The starting design is a helical minibinder of 78 residues: SDAIDVLGDIAMGKVTKENLEKALKLLENGDADEISDELYEKIKAYIRIILDDGASEEEKKAAIIELRFAILGWFNEN

Its target is an RCK C-terminal domain-containing protein from a Candidatus Bathyarchaeota archaeon: MVLRDIEPHPVLNLAIKAAEETVAQACVTEGSPLVGKTLKEARVQDNTGMWVQVIKRGGKTLRPKGDSRIQNGDVLIASGYSKGVESFKKLASPEQTCQIEE

Folding the sequences together gives this model.
């Protein structure tokens, strides 16, 4: 009997996912479907595979909460899977990428 | 709560032995009862892998990433 046939080992799954981990920034523009939604309502992870780690607003850094309402002009920093970076940026700024200082 | 604050630090990348041990202790003492039992057990399991001298560097790195994502996921919902 091979124990692996009973339940997948969590560390093996982690190693596979870790090969794709990244951090991305995006600014939220007026046309974004995110504007006016809370993080909980926006379901950013479900749509992109990225989790919002930081919201930058008016020179301040905010810890995101489910209740955090996303505003035009916010800069979102997200961690997640590299495949989600393009969709995350598109979700925040569907018409044009804003200039983000690197 | 103190546990939530330490988990927030860990989620932001402050994945130090001090923070991990502090988080474990606070969670075991019941400091963050708003966290589901499922999430609590998951957090503990990842922290134990990271602190295990017998775990490979690959296993520890993967556990760090999954720990951070589990915490961030909770913060995005709550």
């Amino acid at each position: 009997m091979v124990l692996r046939d009973i339940e997948p080992h969590p560390v093996l799954n982690l190693a596979i996912k870790a090969a794709e981990e990244t951090v991305a920034q995006a600014c939220v523009t007026e046309g974004s479907p995110l504007v006016g939604k809370t993080l909980k309502e926006a379901r950013v992870q479900d749509n992109t595979g990225m989790w919002v780690q930081v919201i930058k607003r008016g020179g301040k850094t905010l810890r995101p909460k489910g209740d955090s309402r996303i505003q035009n002009g916010d800069v979102l920093i997200a961690s997640g899977y590299s495949k989600g970076v393009e969709s995350f940026k598109k979700l925040a700024s569907p018409e044009q990428t804003c200039q983000i200082e690197e | 709560s103190d546990a939530i604050d330490v988990l927030g630090d860990i989620a932001m990348g402050k994945v130090t032995k001090e923070n991990l041990e502090k988080a474990l202790k606070l969670l075991e003492n019941g400091d963050a009862d708003e966290i589901s039992d499922e999430l609590y057990e998951k957090i503990k399991a990842y922290i134990r892998i990271i602190l295990d001298d017998g775990a490979s560097e690959e296993e520890k790195k993967a556990a760090i990433i999954e720990l951070r994502f589990a915490i961030l996921g909770w913060f995005n919902e709550n």

All structures and binding changes here are computed, not measured in a laboratory.

Binder helix 4 supplies most of the interface. Its I65, R68, F69 and L72 meet target strand residues including E21, W51 and Q53, while its F75 and N76 hydrogen-bond to the target's backbone. On helix 1, D5 forms a salt bridge with target R63, and M12 rests against target Q53 and V54. On helix 3, I49 meets target V11.

## Mutant 1

Problem: What follows from D to K at position 9 and L to Q at position 72?

Solution: Predicted affinity decreases sharply, and no reliable pose emerges. Binder L72 originally lies against target W51 and Q53, while D9 grazes target R63. Glutamine may weaken the nonpolar packing, and lysine may repel the arginine.

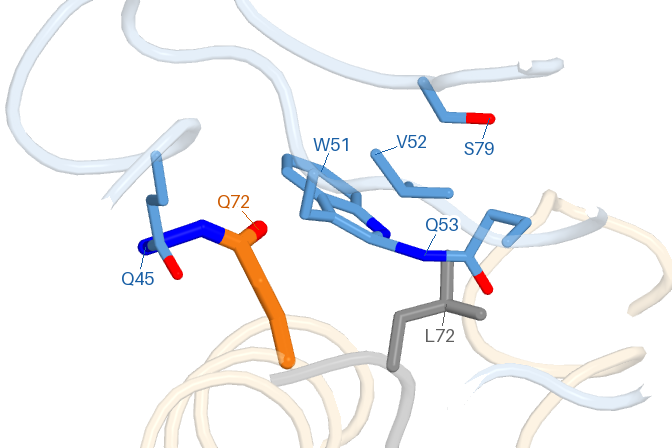
L to Q at position 72 near target W51 and Q53, with the old side chain gray, the new orange and target residues blue. Dashes in these pictures mark polar contacts in a single prediction; the text follows the consensus of the predictions, so the two can differ.

## Mutant 2

Problem: How does the binder fare with D to T at position 5, E to K at 59, A to G at 63 and E to R at 66?

Solution: There is a large decrease in predicted affinity, with placement uncertain. Threonine cannot keep D5's salt bridge to target R63, and glycine may loosen helix 4, but neither effect is isolated.

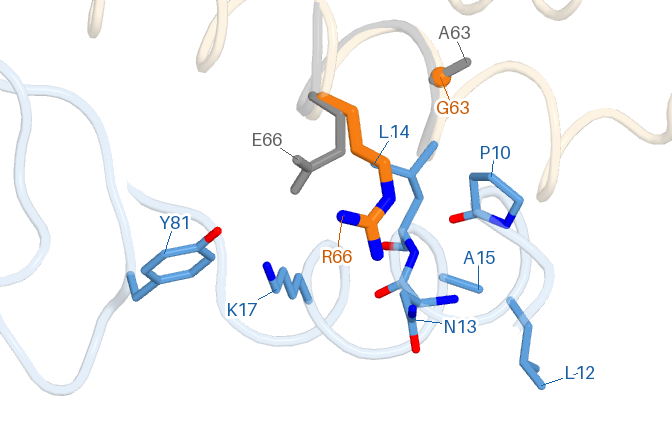
E to R at position 66 and A to G at 63, overlaid on the earlier pose near target L14.

## Mutant 3

Problem: What about R to N at position 68 with L to F at 72?

Solution: Predicted affinity falls steeply, leaving no dependable pose. Short, neutral asparagine cannot reproduce R68's salt bridge to target E21, and phenylalanine may crowd target W51.

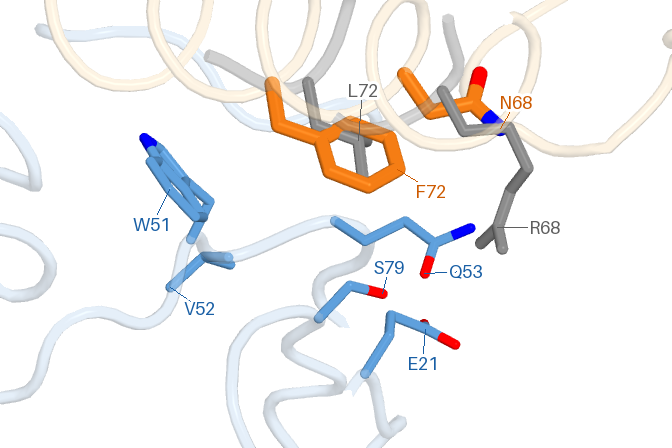
L to F at position 72 and R to N at 68, near target E21, W51 and Q53.

## Mutant 4

Problem: What results from F to E at position 69, F to V at 75, E to A at 77 and N to H at 78?

Solution: Predicted affinity decreases greatly, and the pose is unresolved. Binder F69 normally covers target E21, W51 and S79 through Y81. Glutamate would replace that ring with a negative charge beside another, a plausible penalty.

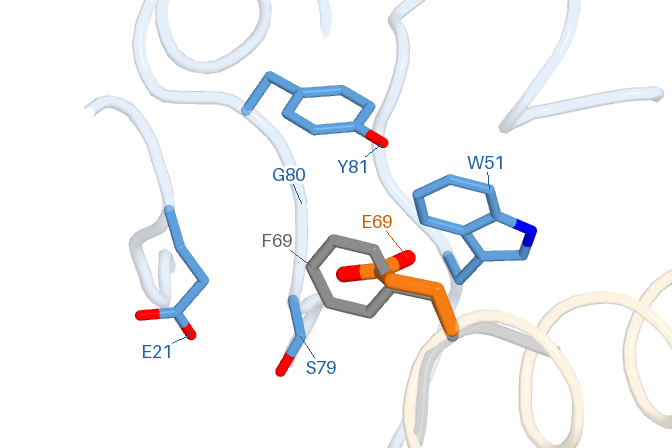
F to E at position 69, overlaid on the earlier pose near target E21 and W51.

## Mutant 5

Problem: What happens with A to T at position 11 and N to I at 76?

Solution: The pair sharply decreases predicted affinity, without a trustworthy pose. Binder A11 only brushes target Q53, whereas N76 hydrogen-bonds to the backbone of target V52. Isoleucine's side chain cannot make that bond, which may explain the loss.

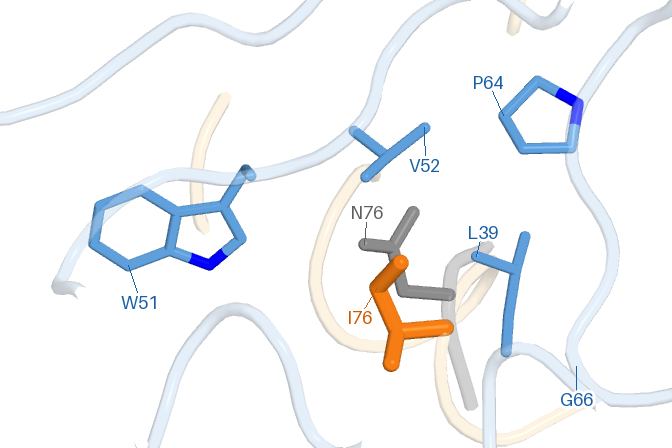
N to I at position 76, near target L39 and V52.

## Mutant 6

Problem: How do A to M at position 11, E to S at 66, F to I at 69 and F to Q at 75 affect binding?

Solution: Predicted affinity drops far, and placement is unclear. The binder loses the rings lying against target W51 and R63, flat surfaces that isoleucine and glutamine probably replace poorly.

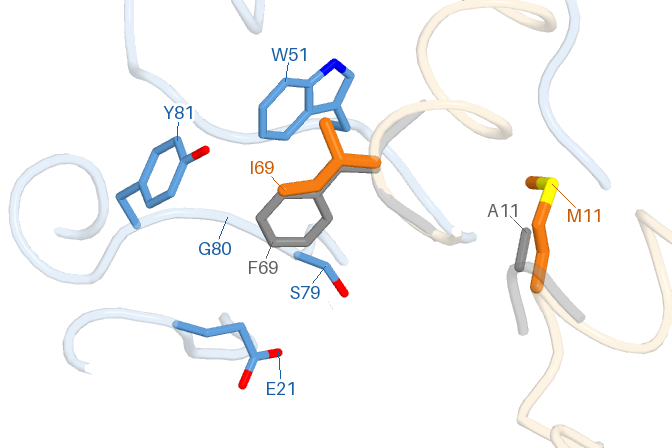
F to I at position 69 and A to M at 11, overlaid on the earlier pose with target W51 and Y81.

## Mutant 7

Problem: What comes of G to L at position 8, E to I at 59, I to M at 65 and F to L at 75?

Solution: A steep decrease in predicted affinity follows, with no settled pose. Binder I65 originally fits against target A18 and E21, and F75 against target R63. Both replacements remain hydrophobic, so shape may matter, though the cause is unclear.

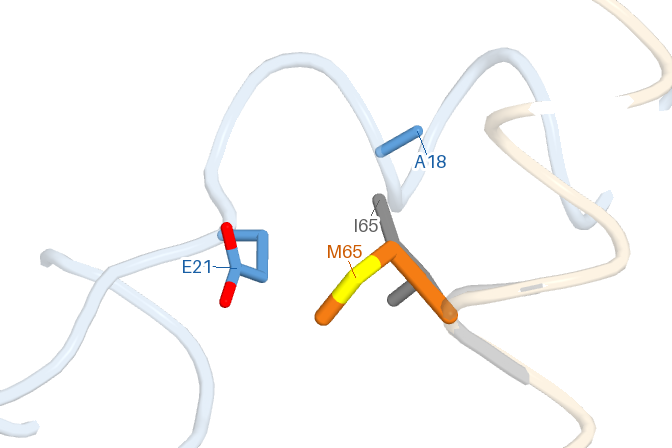
I to M at position 65, overlaid on the earlier pose near target A18 and E21.

## Mutant 8

Problem: What about D to A at position 5, E to M at 66, F to L at 75 and N to K at 76?

Solution: Predicted affinity decreases heavily, and the binder cannot be placed reliably. Target R63 loses both its acidic partner and its aromatic neighbour, while lysine may be too long to copy N76's bond to target V52.

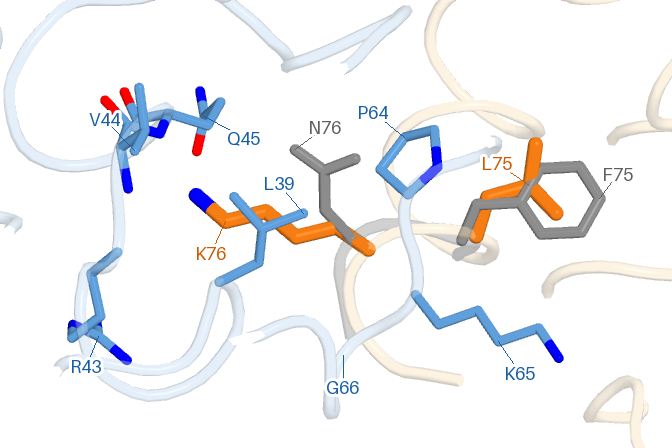
N to K at position 76 and F to L at 75, overlaid on the earlier pose near target L39 and G66.

## Mutant 9

Problem: What follows G to D at position 8, A to M at 63, I to V at 65 and F to Q at 69?

Solution: Predicted affinity decreases greatly. Binder D8 now leans on target R63, M63 reaches target L14, and V65 keeps isoleucine's partners. However, Q69 retains only target W51 from phenylalanine's broad footprint, a loss that probably outweighs the gains.

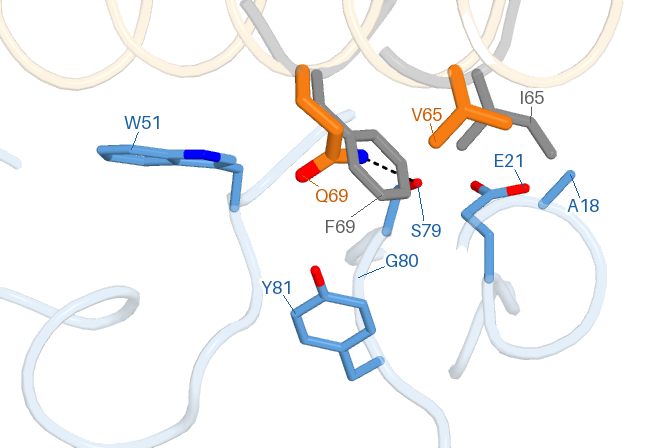
F to Q at position 69 and I to V at 65, near target A18, E21 and W51.

## Mutant 10

Problem: What happens with A to G at position 11 and R to K at 68?

Solution: Predicted affinity increases, and both edits enter the running best. Binder K68 keeps the salt bridge to target E21 and the hydrogen bond to target S79, but drops the bond to target Q53, which G11 still only grazes.

On helix 1, D9 gains a salt bridge and D5 a backbone hydrogen bond to target R63, while M12 trades packing for a backbone hydrogen bond with target Q53. The smaller residues may let this helix settle better, though neither edit can be credited alone.

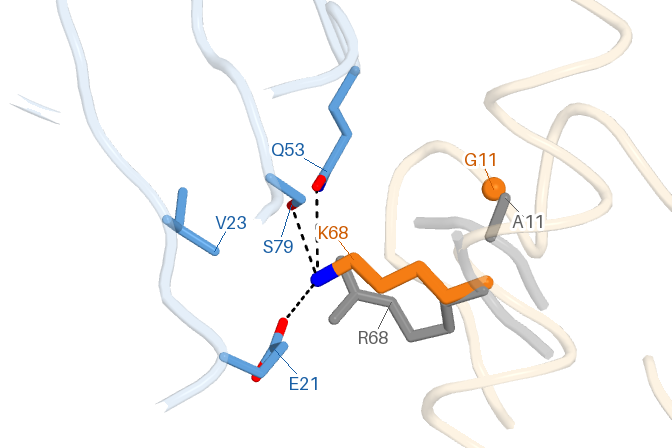
R to K at position 68 and A to G at 11, near target E21, Q53 and S79.

## Mutant 11

Problem: How do R to Y at position 48 and E to D at 66 fare?

Solution: Predicted affinity is essentially unchanged, and neither edit is kept. Neither position holds a steady target contact in the running best or this mutant.

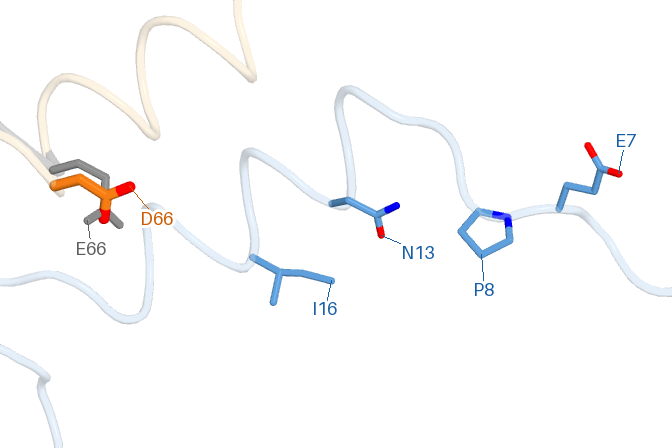
E to D at position 66, with target N13 and I16.

## Mutant 12

Problem: At the binder's C-terminus, what do E to Y at position 77 and N to E at 78 do?

Solution: They decrease predicted affinity sharply, leaving the pose uncertain. The original residues only skim target K40, K65 and G66, so the contacts do not explain this result.

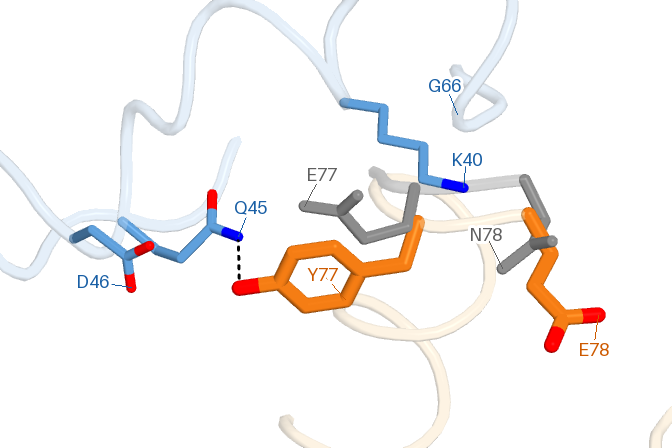
E to Y at position 77 and N to E at 78, near target K40 and G66.

## Mutant 13

Problem: What results from E to T at position 58 and E to K at 66?

Solution: The decrease in predicted affinity is large, with no reliable pose. Neither glutamate steadily touches the target in the running best, so contacts offer no explanation. Making helix 4 more positive might contribute.

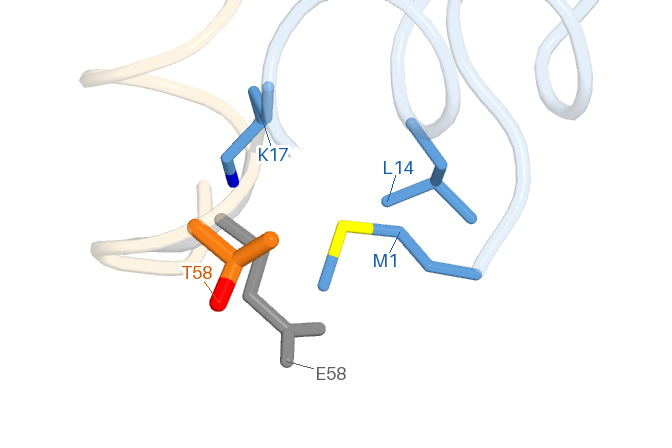
E to T at position 58, overlaid on the earlier pose with target L14 and K17.

## Mutant 14

Problem: What comes of G to Y at position 8, K to I at 44, E to T at 58 and F to Y at 69?

Solution: An increase in predicted affinity carries all four edits into the running best. Where glycine hardly reached, binder Y8 lies against target R63 and P64 and hydrogen-bonds to the backbone of target Q53. Binder Y69 keeps most of the ring's packing and adds a hydrogen bond to target E21. Binder T58 brushes target V11 and A15, and I44 makes no steady contact.

The pose shifts: the helix 1 bonds gained in mutant 10 disappear, M12 again rests on target Q53, and N76 reaches target L39. The tyrosines, each pairing a ring with a hydroxyl, are plausible contributors, but neither is tested alone.

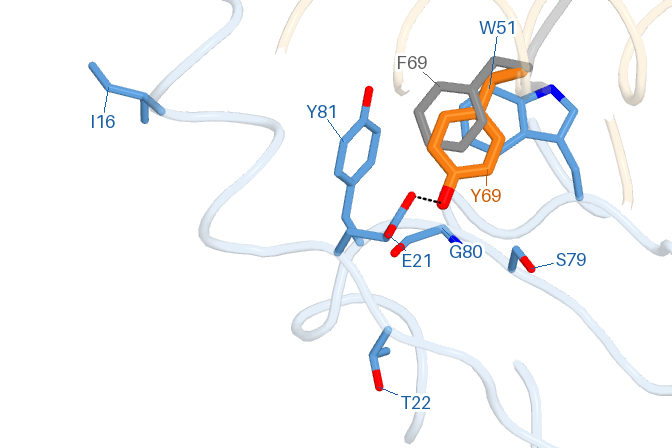
F to Y at position 69, near target E21, W51 and S79.

## Mutant 15

Problem: What about Y to L at position 69, N to W at 76, E to S at 77 and N to D at 78?

Solution: Predicted affinity decreases steeply, and placement is unresolved. Leucine lacks Y69's ring and its bond to target E21, while tryptophan may be too bulky for N76's spot beside target L39 and V52.

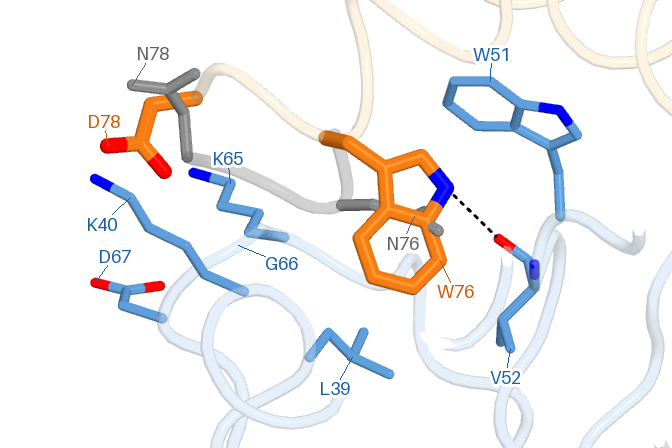
N to W at position 76 and N to D at 78, near target L39, V52 and K65.

## Mutant 16

Problem: How does the binder fare with I to E at position 4, I to R at 65, K to Y at 68 and Y to N at 69?

Solution: Predicted affinity falls far below the running best. In a shifted pose, binder R65 and Y68 lack steady contacts, N69 hydrogen-bonds to target W51, and E4 merely grazes target R63. Positions 65, 68 and 69 all release target E21, probably the main cost.

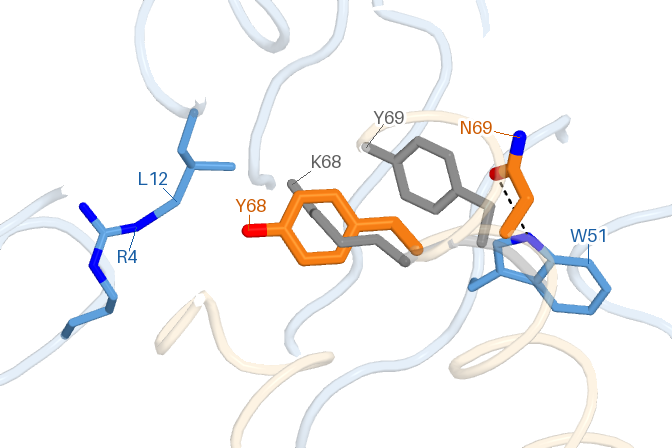
Y to N at position 69 and K to Y at 68, with the old binder overlaid on the new pose near target R4, L12 and W51.

## Mutant 17

Problem: What follows Y to F at position 8, I to L at 65, E to Q at 66 and K to N at 68?

Solution: Predicted affinity decreases greatly, without a dependable pose. Phenylalanine lacks the hydroxyl for Y8's bond to target Q53, and asparagine lacks K68's charge for target E21. Either loss could matter.

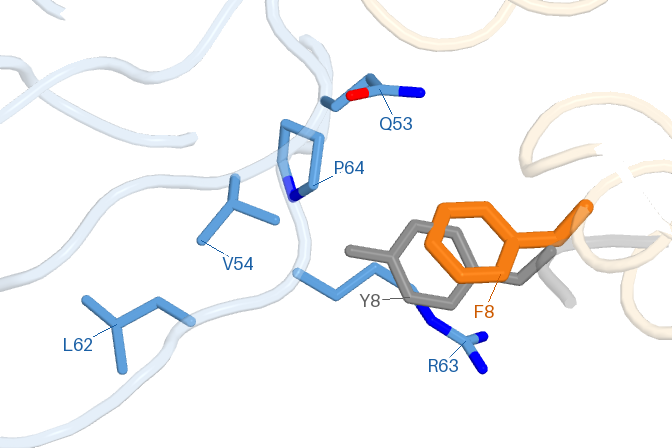
Y to F at position 8, near target Q53, R63 and P64.

## What the target wants

Mutant 14 is the best overall, with predicted affinity far above the start: SDAIDVLYDIGMGKVTKENLEKALKLLENGDADEISDELYEKIIAYIRIILDDGASETEKKAAIIELKYAILGWFNEN

It carries G to Y at position 8, A to G at 11, K to I at 44, E to T at 58, R to K at 68 and F to Y at 69.

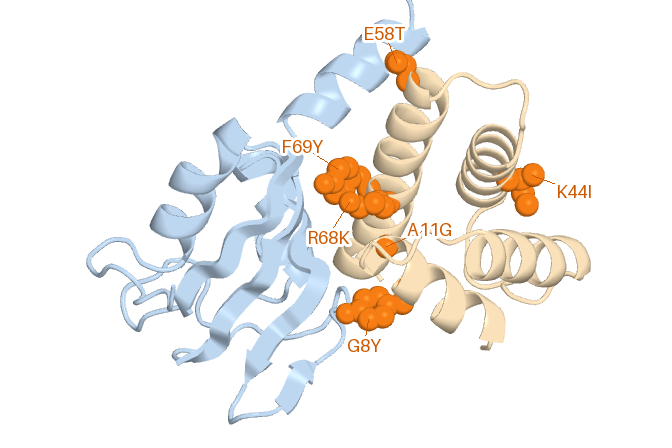
The final complex, with the target pale blue, the binder pale orange and side chains that differ from the start as orange spheres.

On binder helix 4, the predictions favor hydrophobic I65, a positive charge at 68 and an aromatic ring at 69 around target E21, with L72 against target W51 and Q53. They also favor F75 beside target R63 and a small amide, N76, bonding to target V52's backbone. On helix 1, they favor acidic D5 and aromatic Y8 at target R63, with M12 against target Q53 and V54.

The predictions argue against neutralizing binder position 68, removing the rings at 69 or 75, or replacing L72 or N76. Even the lightly engaged C-terminus and a positive charge at 66 warrant caution. Because every mutant combines edits, these preferences for individual positions remain inferences.